A single tryptophan marks the site, lying on a strand of the target against two tyrosines of a 65-residue minibinder. The target is a ribosomal protein S18 acetylase RimI-like enzyme from Paenibacillus, possibly one domain of it. Nothing here has been tested at the bench: structures and effects on binding all come from a model.

Target sequence: MALRIYTLQTLQETALWREAFAKGGLDRPIGYYADCFEANRGGTRITVLAEADGAIAGCGHVLKASGYALFREAGIAEVNDLNVLPEFRRRGVGGRLLDELEAIASRRYAPIGLGVGLDASYVPAQRMYANRGYGPDDRGLRLVRAPVEPGGLDRTADRLLYWAKALSAK

Starting binder: MTLEELLALMDAGLDDPDAASARPGRNVAFDDFDPDEFADLLREMKAYYRELHEEGRIHLVDEVR

Structure prediction before any mutation:
């Protein structure tokens, strides 16, 4: 499998990303892809795409200012929307995406963190993050419940545990 | 939430493995995982959280994001 990881830079790449996720049954809400493109242009989000054998296989993002207030105040960048399309799962694509996101964060000498869901569907991810050195920061793992917002944000009302990893630049 | 409530939530959703992937903003990994080992993996992660709880390194009071 020829795998390439690259940073989102163009509207054409954004369209390919949307098309692949729609075809794979994981389309995001209307406006999500355009919002991500604008955030990339504005420097607040860095989106990476995985391409396997010429097809989009997955995505992941680093948010400079985390949506979690304690991380944002502590300068902890957030991995967000790390995902792999069903056809490309269990081939190392997720790990390659996370490697690149961590490399991006390390250039800034900032720690990185992420929210992890609690149900069974997240358990493999929890194991992966633990194996990669994610865990409690000085304040421990913290349970966060976001308020439900208009526009289909009922998914953000779910509980997440926020994990952090110190990235060494020296 | 109590530790036992957290552990019970980890048992939820066993019949919908793609639910997390459908939610934008969620972090899901599909690598380095053998489905035949899922029960052992679940047990391992529960033990990890139990250990953190005993050490005072996990805080289960809901915070606002």

Each variant is compared with the baseline, the best design so far. Substituted residues belong to the binder, and the partners they touch belong to the target.

## Variant 1: Two loops

Problem: Proline 24 lies against Pro29 and Tyr32, while glutamate 63 pairs with Arg142 and hydrogen-bonds to Tyr68. What follows from changing proline 24 to lysine and glutamate 63 to phenylalanine?

Solution: The pair is predicted to be neutral, so the baseline stays. Lys24 makes little contact. Phe63 loses the salt bridge but rests on Tyr68 and Leu70, which may compensate.

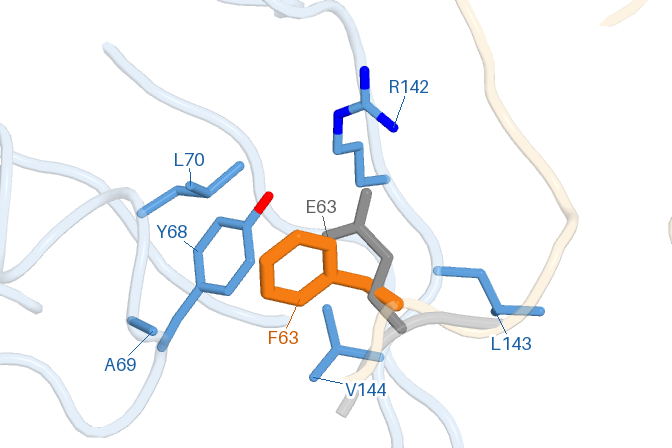
Glutamate 63 to phenylalanine near Tyr68, Leu70 and Arg142, with the old side chain gray, the new orange and the target blue. Throughout, dashed lines are the polar contacts of just the one model drawn; the description keeps to bonds found in a majority of the models.

## Variant 2: Helix and tail

Problem: Tyrosine 48, in the third helix, touches Trp163. In the C-terminal tail, isoleucine 58 touches Leu141 and Leu161, and aspartate 62 pairs with Arg159. What if we change tyrosine 48 to threonine, isoleucine 58 to phenylalanine and aspartate 62 to asparagine?

Solution: This variant is predicted to bind worse. Phe58 keeps both leucines, but Thr48 has no stable partner and uncharged Asn62 loses the salt bridge. Either loss could contribute.

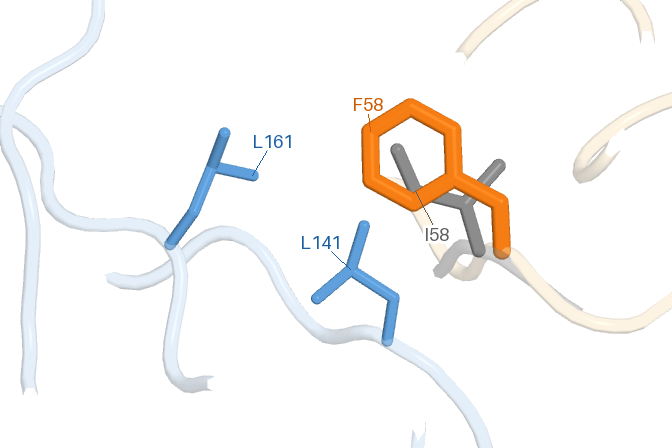
Isoleucine 58 to phenylalanine beside Leu141 and Leu161.

## Variant 3: Nonpolar positions

Problem: Methionine 10 bonds to Ala120 through its backbone, alanine 29 touches Met128, and isoleucine 58 meets its two leucines. How do methionine 10 to isoleucine, alanine 29 to asparagine and isoleucine 58 to valine fare?

Solution: Predicted affinity is lower. Ile10 adds Leu118 and Asn29 adds Gly94, but Val58 only grazes Leu141. Shortening that side chain may leave the leucine patch poorly covered.

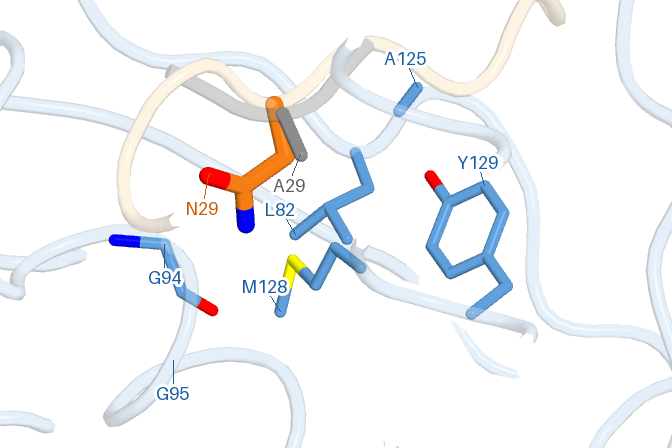
Alanine 29 to asparagine near Gly94 and Met128.

## Variant 4: Opposite charges

Problem: Leucine 9, in the first helix, brushes Leu118, and proline 24 meets Pro29 and Tyr32. What do leucine 9 to arginine and proline 24 to aspartate do?

Solution: Predicted affinity is about the same. Arg9 pairs with Asp158 and Asp24 moves to Arg155, while binder Asp18 loses its bridge to Arg89. Gains and losses may cancel.

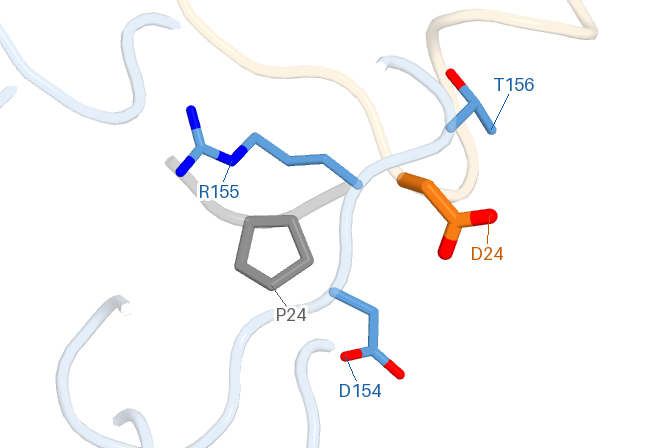
Proline 24 to aspartate near Arg155, with the old binder laid onto the new pose.

## Variant 5: The central loop

Problem: Arginine 26 pairs with Asp158 and touches Tyr122, aspartate 31 bonds to the backbone from Gly92 to Gly95, and methionine 10 bonds to Ala120. What about methionine 10 to tyrosine, arginine 26 to methionine and aspartate 31 to asparagine?

Solution: Together they are predicted to be neutral. Met26 shifts to Ser121 and Pro124, and Asn31 leaves the glycine-rich stretch. Tyr10 spreads over Leu118 and Val123 and hydrogen-bonds to Gln126, perhaps offsetting those losses.

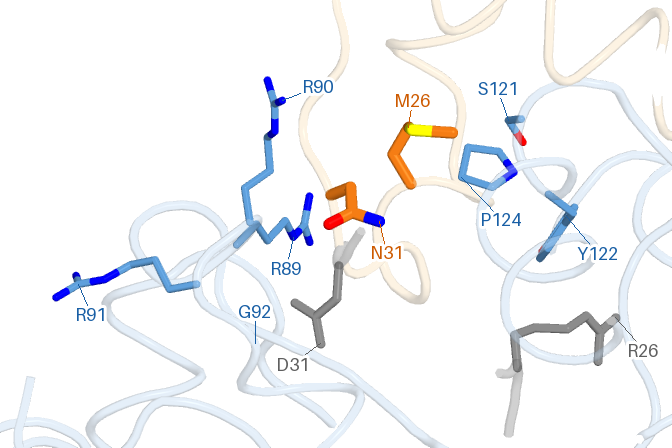
Aspartate 31 to asparagine and arginine 26 to methionine, with Arg90, Gly92, Ser121 and Pro124.

## Variant 6: Side-chain length

Problem: Aspartate 31 sits against the glycine-rich stretch, and leucine 52 touches Leu141. Do aspartate 31 to glutamate and leucine 52 to valine matter?

Solution: The variant ties with the baseline by the score. Glu31 keeps a bond to Gly95 and reaches Met128, while Val52 nearly loses Leu141. New contacts from neighbouring loop residues may make up the difference.

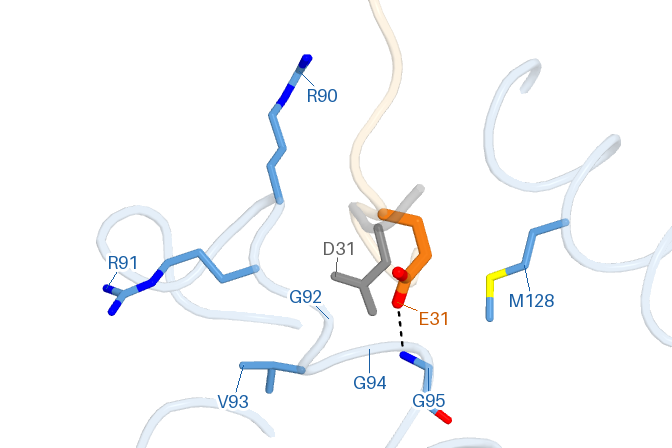
Aspartate 31 to glutamate near Gly95 and Met128.

## Variant 7: Two arginines

Problem: Terminal arginine 65 touches Tyr68 and Val144 and pairs with Glu78; arginine 26 pairs with Asp158; methionine 10 bonds to Ala120. What happens with methionine 10 to tyrosine, arginine 26 to glycine and arginine 65 to methionine?

Solution: The variant is predicted to bind about as well. Gly26 gives up nearly everything, but Tyr10 again spreads widely. Met65 preserves the packing, suggesting that a long side chain can serve there without charge.

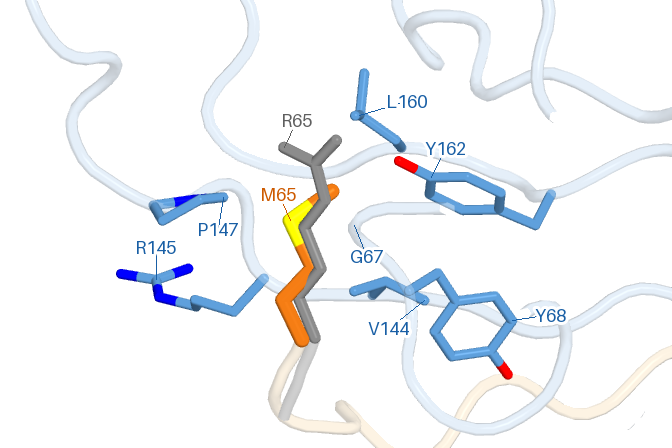
Arginine 65 to methionine among Gly67, Tyr68, Val144 and Tyr162.

## Variant 8: Polar replacements

Problem: Aspartate 31 bonds to the glycine-rich backbone, and isoleucine 58 covers Leu141 and Leu161. What comes of aspartate 31 to asparagine with isoleucine 58 to histidine?

Solution: The combination is predicted to be deleterious. Asn31 moves to Arg89, and His58 scarcely reaches Leu141. Since Asn31 is tolerated in variant 5, a polar ring facing leucines is the likelier cause, though it is not isolated.

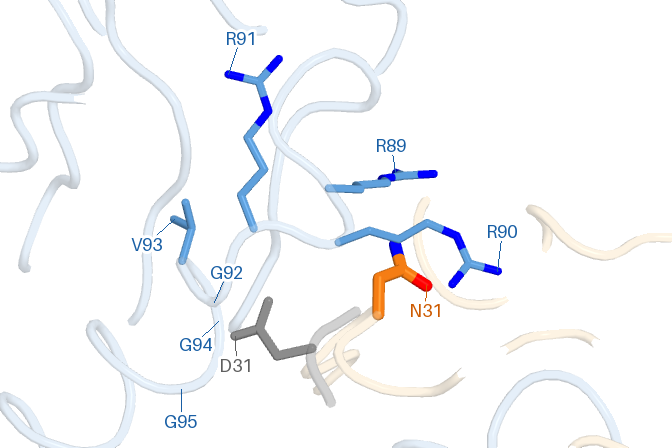
Aspartate 31 to asparagine beside Arg89 and the stretch from Gly92 to Gly95.

## Variant 9: Conservative substitutions

Problem: Leucine 41, in the third helix, touches Val123, Pro124 and Arg127. Aspartate 62 touches Arg145 but bridges only to Arg159. How do leucine 41 to isoleucine and aspartate 62 to glutamate compare?

Solution: Predicted affinity is higher, and both substitutions enter the baseline. Ile41 loses Pro124, while Glu62 bridges to both arginines and touches Leu143. Glutamate's extra reach is a plausible reason, although the two changes come together.

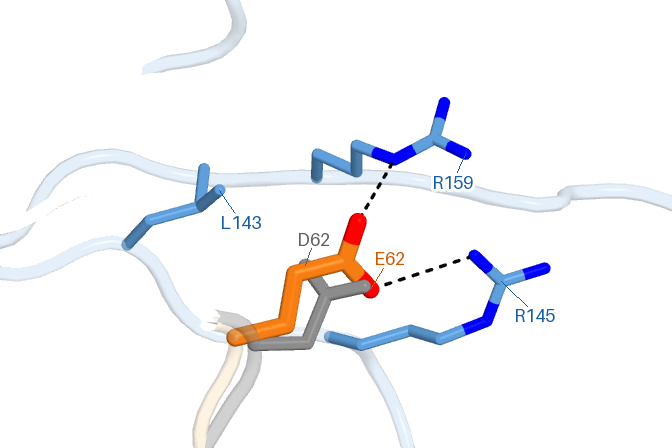
Aspartate 62 to glutamate with Leu143, Arg145 and Arg159.

## Variant 10: Hydrophobic replacements

Problem: Methionine 10 bonds to Ala120, proline 24 touches Pro29 and Tyr32, and arginine 26 pairs with Asp158. What if we make methionine 10 to phenylalanine, proline 24 to methionine and arginine 26 to methionine?

Solution: The result is inferior by the score. Both new methionines lie almost free of the target, and Phe10 touches only Val123. Lacking tyrosine's hydroxyl and wider contacts, it may fail to compensate for the loop.

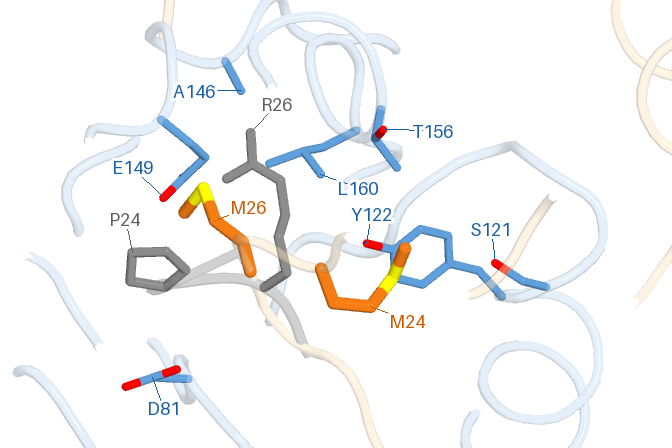
Arginine 26 to methionine and proline 24 to methionine near Ser121, Tyr122 and Leu160.

## Variant 11: One larger, two smaller

Problem: Arginine 26 meets Tyr122, Asp158 and Leu160; alanine 29 touches Met128; leucine 60 brushes Leu143 and Leu161. What do arginine 26 to tyrosine, alanine 29 to glycine and leucine 60 to alanine bring?

Solution: The trio is predicted to bind worse. Tyr26 trades the salt bridge for a hydrogen bond, Gly29 loses Met128, and Ala60 touches Leu143. Weaker charge pairing or a looser loop could be responsible.

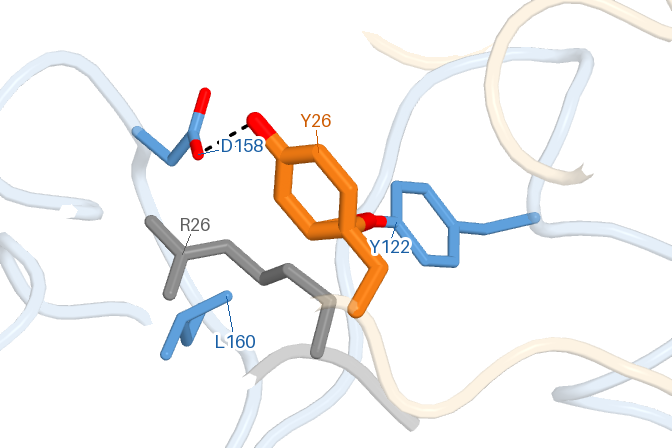
Arginine 26 to tyrosine with Tyr122, Asp158 and Leu160.

## Variant 12: Along the strand

Problem: Isoleucine 58 touches both leucines, and glutamate 63 engages Tyr68 and Arg142. What is the effect of isoleucine 58 to valine with glutamate 63 to histidine?

Solution: Predicted affinity falls. Val58 loses Leu161, and His63 retains only a backbone bond to Leu143. Unlike phenylalanine, histidine offers no packing in exchange, so both positions probably contribute.

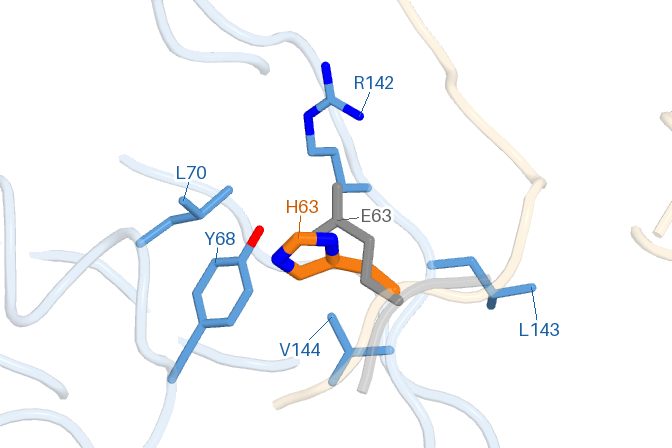
Glutamate 63 to histidine near Tyr68, Arg142 and Leu143.

## Variant 13: The N-terminal region

Problem: Leucine 9 now rests on Leu118, and proline 17 grazes Ser121. What about leucine 9 to methionine and proline 17 to alanine?

Solution: These are predicted to be neutral. Met9 keeps Leu118 and adds Arg159, while Ala17 stays marginal. The interface changes little, which fits the outcome.

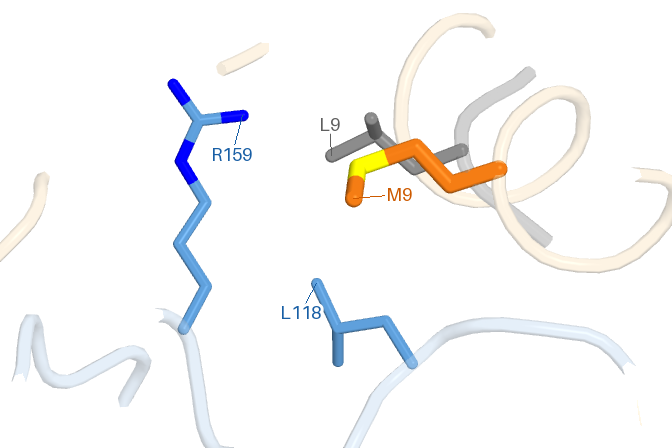
Leucine 9 to methionine beside Leu118 and Arg159.

## Variant 14: Light contacts

Problem: Proline 17 only skims Ser121, as leucine 60 does Leu143 and Leu161. How do proline 17 to leucine and leucine 60 to serine turn out?

Solution: They are predicted to be deleterious. Leu17 gains Ala120 and Ser60 stays peripheral, which does not explain the result. The binder's second helix loses contacts with Arg89, Tyr122 and Leu26, so the cause may be indirect.

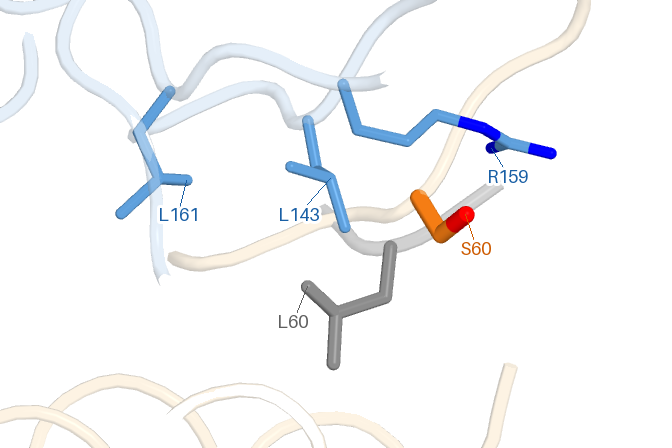
Leucine 60 to serine near Leu143, Arg159 and Leu161.

## Variant 15: Loop, helix and tail

Problem: Arginine 23 pairs with Asp158, methionine 45 lies on Val123, Gln126 and Arg127, and glutamate 62 bridges two arginines. What follows from arginine 23 to glutamine, methionine 45 to phenylalanine and glutamate 62 to aspartate?

Solution: This variant is inferior by the score. Gln23 loses its salt bridge, and Phe45 exchanges Val123 for Ala130 as binder Tyr48 leaves Trp163, suggesting crowding. Asp62 keeps both bridges but loses Leu143, so glutamate's advantage may lie partly in packing.

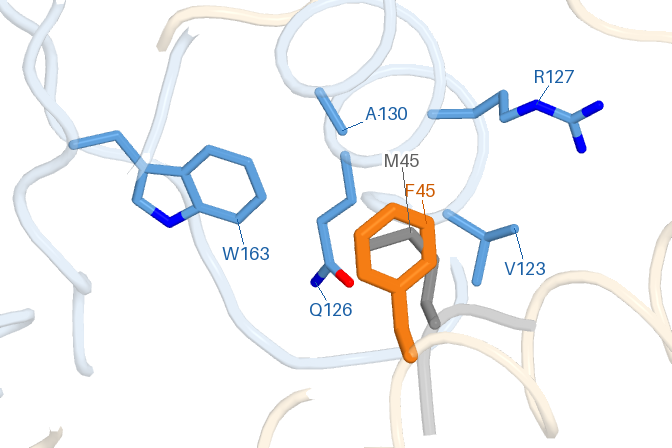
Methionine 45 to phenylalanine among Val123, Gln126, Arg127, Ala130 and Trp163.

## Variant 16: Backbone partners

Problem: Alanine 22 bonds to Arg28 through its backbone, phenylalanine 30 meets Arg89 and Arg90, and arginine 57 touches Pro136 and bonds to Leu141. What do alanine 22 to glutamine, phenylalanine 30 to alanine and arginine 57 to leucine do?

Solution: The variant is predicted to bind better, and all three join the baseline. Gln22 bonds to the backbone of Gly25, Ala30 touches Pro124, and Leu57 keeps the old contacts. Binder Ala29 gains a backbone bond to Leu82, so removing the ring may let the loop resettle, though no substitution is isolated.

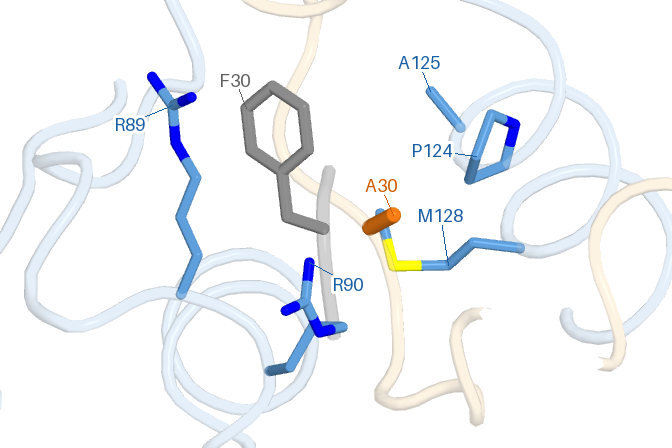
Phenylalanine 30 to alanine near Arg89, Arg90 and Pro124.

## Variant 17: Both ends

Problem: Leucine 6 touches Leu118, and arginine 65 lies along Gly67, Tyr68, Val144 and Tyr162. What happens with leucine 6 to arginine and arginine 65 to histidine?

Solution: Predicted affinity is lower. Arg6 sits near the like charge of Arg159, binder Met1 loses its contacts, and His65 hardly touches the target. Repulsion and lost packing probably loosen both ends.

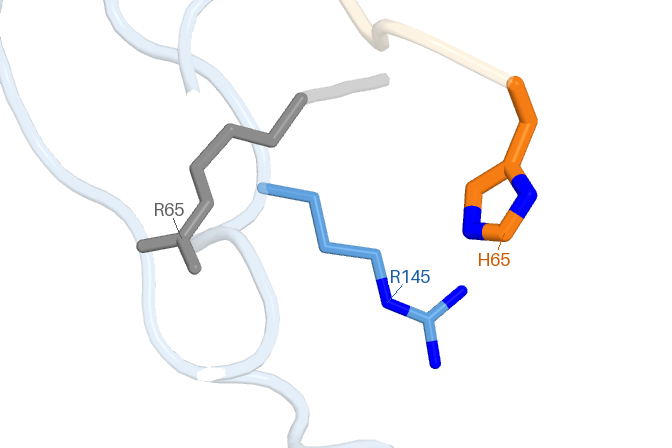
Arginine 65 to histidine near Arg145, with the old binder laid onto the new pose.

## Variant 18: Added polarity

Problem: Leucine 9 touches Leu118, and phenylalanine 33 touches Arg90 and Pro124. How do leucine 9 to threonine and phenylalanine 33 to histidine fare?

Solution: The pair is level with the baseline by the score. Thr9 touches Leu118 and Asp119; His33 keeps Pro124 and bonds to Arg90 through its backbone. Retaining the same partners apparently suffices.

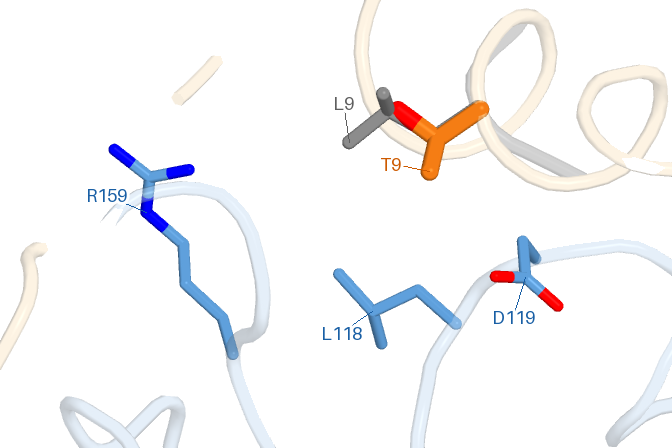
Leucine 9 to threonine with Leu118, Asp119 and Arg159.

## Variant 19: The first two helices

Problem: Leucine 9 rests on Leu118, and aspartate 18 pairs with Arg89. What comes of leucine 9 to valine and aspartate 18 to leucine?

Solution: Predicted affinity is essentially unchanged, and neither is kept. Val9 adds Asp119, and Leu18 swaps the salt bridge for contact with Pro86, suggesting that this bridge is replaceable.

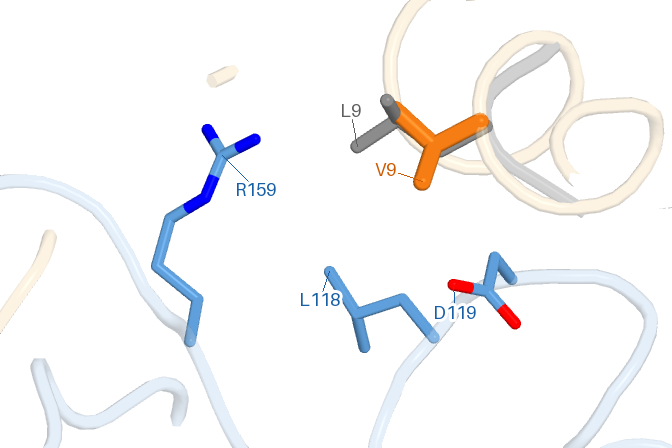
Leucine 9 to valine beside Leu118 and Asp119.

## What the target favors

The best design is variant 16, which carries Gln22, Ala30, Ile41, Leu57 and Glu62. It is predicted to bind better than the start, with a confidently modelled interface.

Final binder: MTLEELLALMDAGLDDPDAASQRPGRNVAADDFDPDEFADILREMKAYYRELHEEGLIHLVEEVR

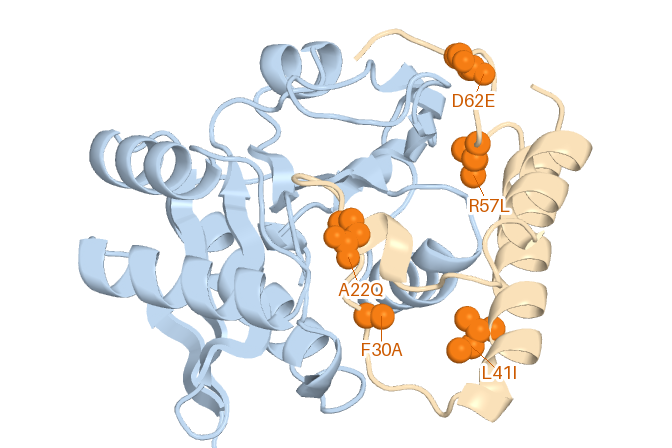
The final complex, with the target pale blue, the binder pale orange and the changed side chains as orange spheres.

The predictions favor a tail that bonds backbone to backbone with the target's Leu141, Leu143 and Arg145. It does best with isoleucine at 58 over Leu141 and Leu161, glutamate at 62 between Arg145 and Arg159, and a long side chain at 65. Binder position 63 accepts an acid or phenylalanine. Every variant replacing Ile58 or Leu60 is predicted to bind worse, though always with other substitutions present.

In the third helix, the predictions favor keeping binder Met45 against Val123 and Tyr48 against Trp163. Binder Tyr49 and Asn27 make extensive contacts but are never varied. The central loop does well with small residues at 29 and 30, preferably alanine, and arginines facing Asp158, although losing Arg26 is tolerated alongside Tyr10. Binder position 9 accepts varied chemistry.

The computed results argue against small or polar residues at binder position 58, removing the charge at 62, histidine at 63 or 65, and a positive charge at 6, near the target's Arg159.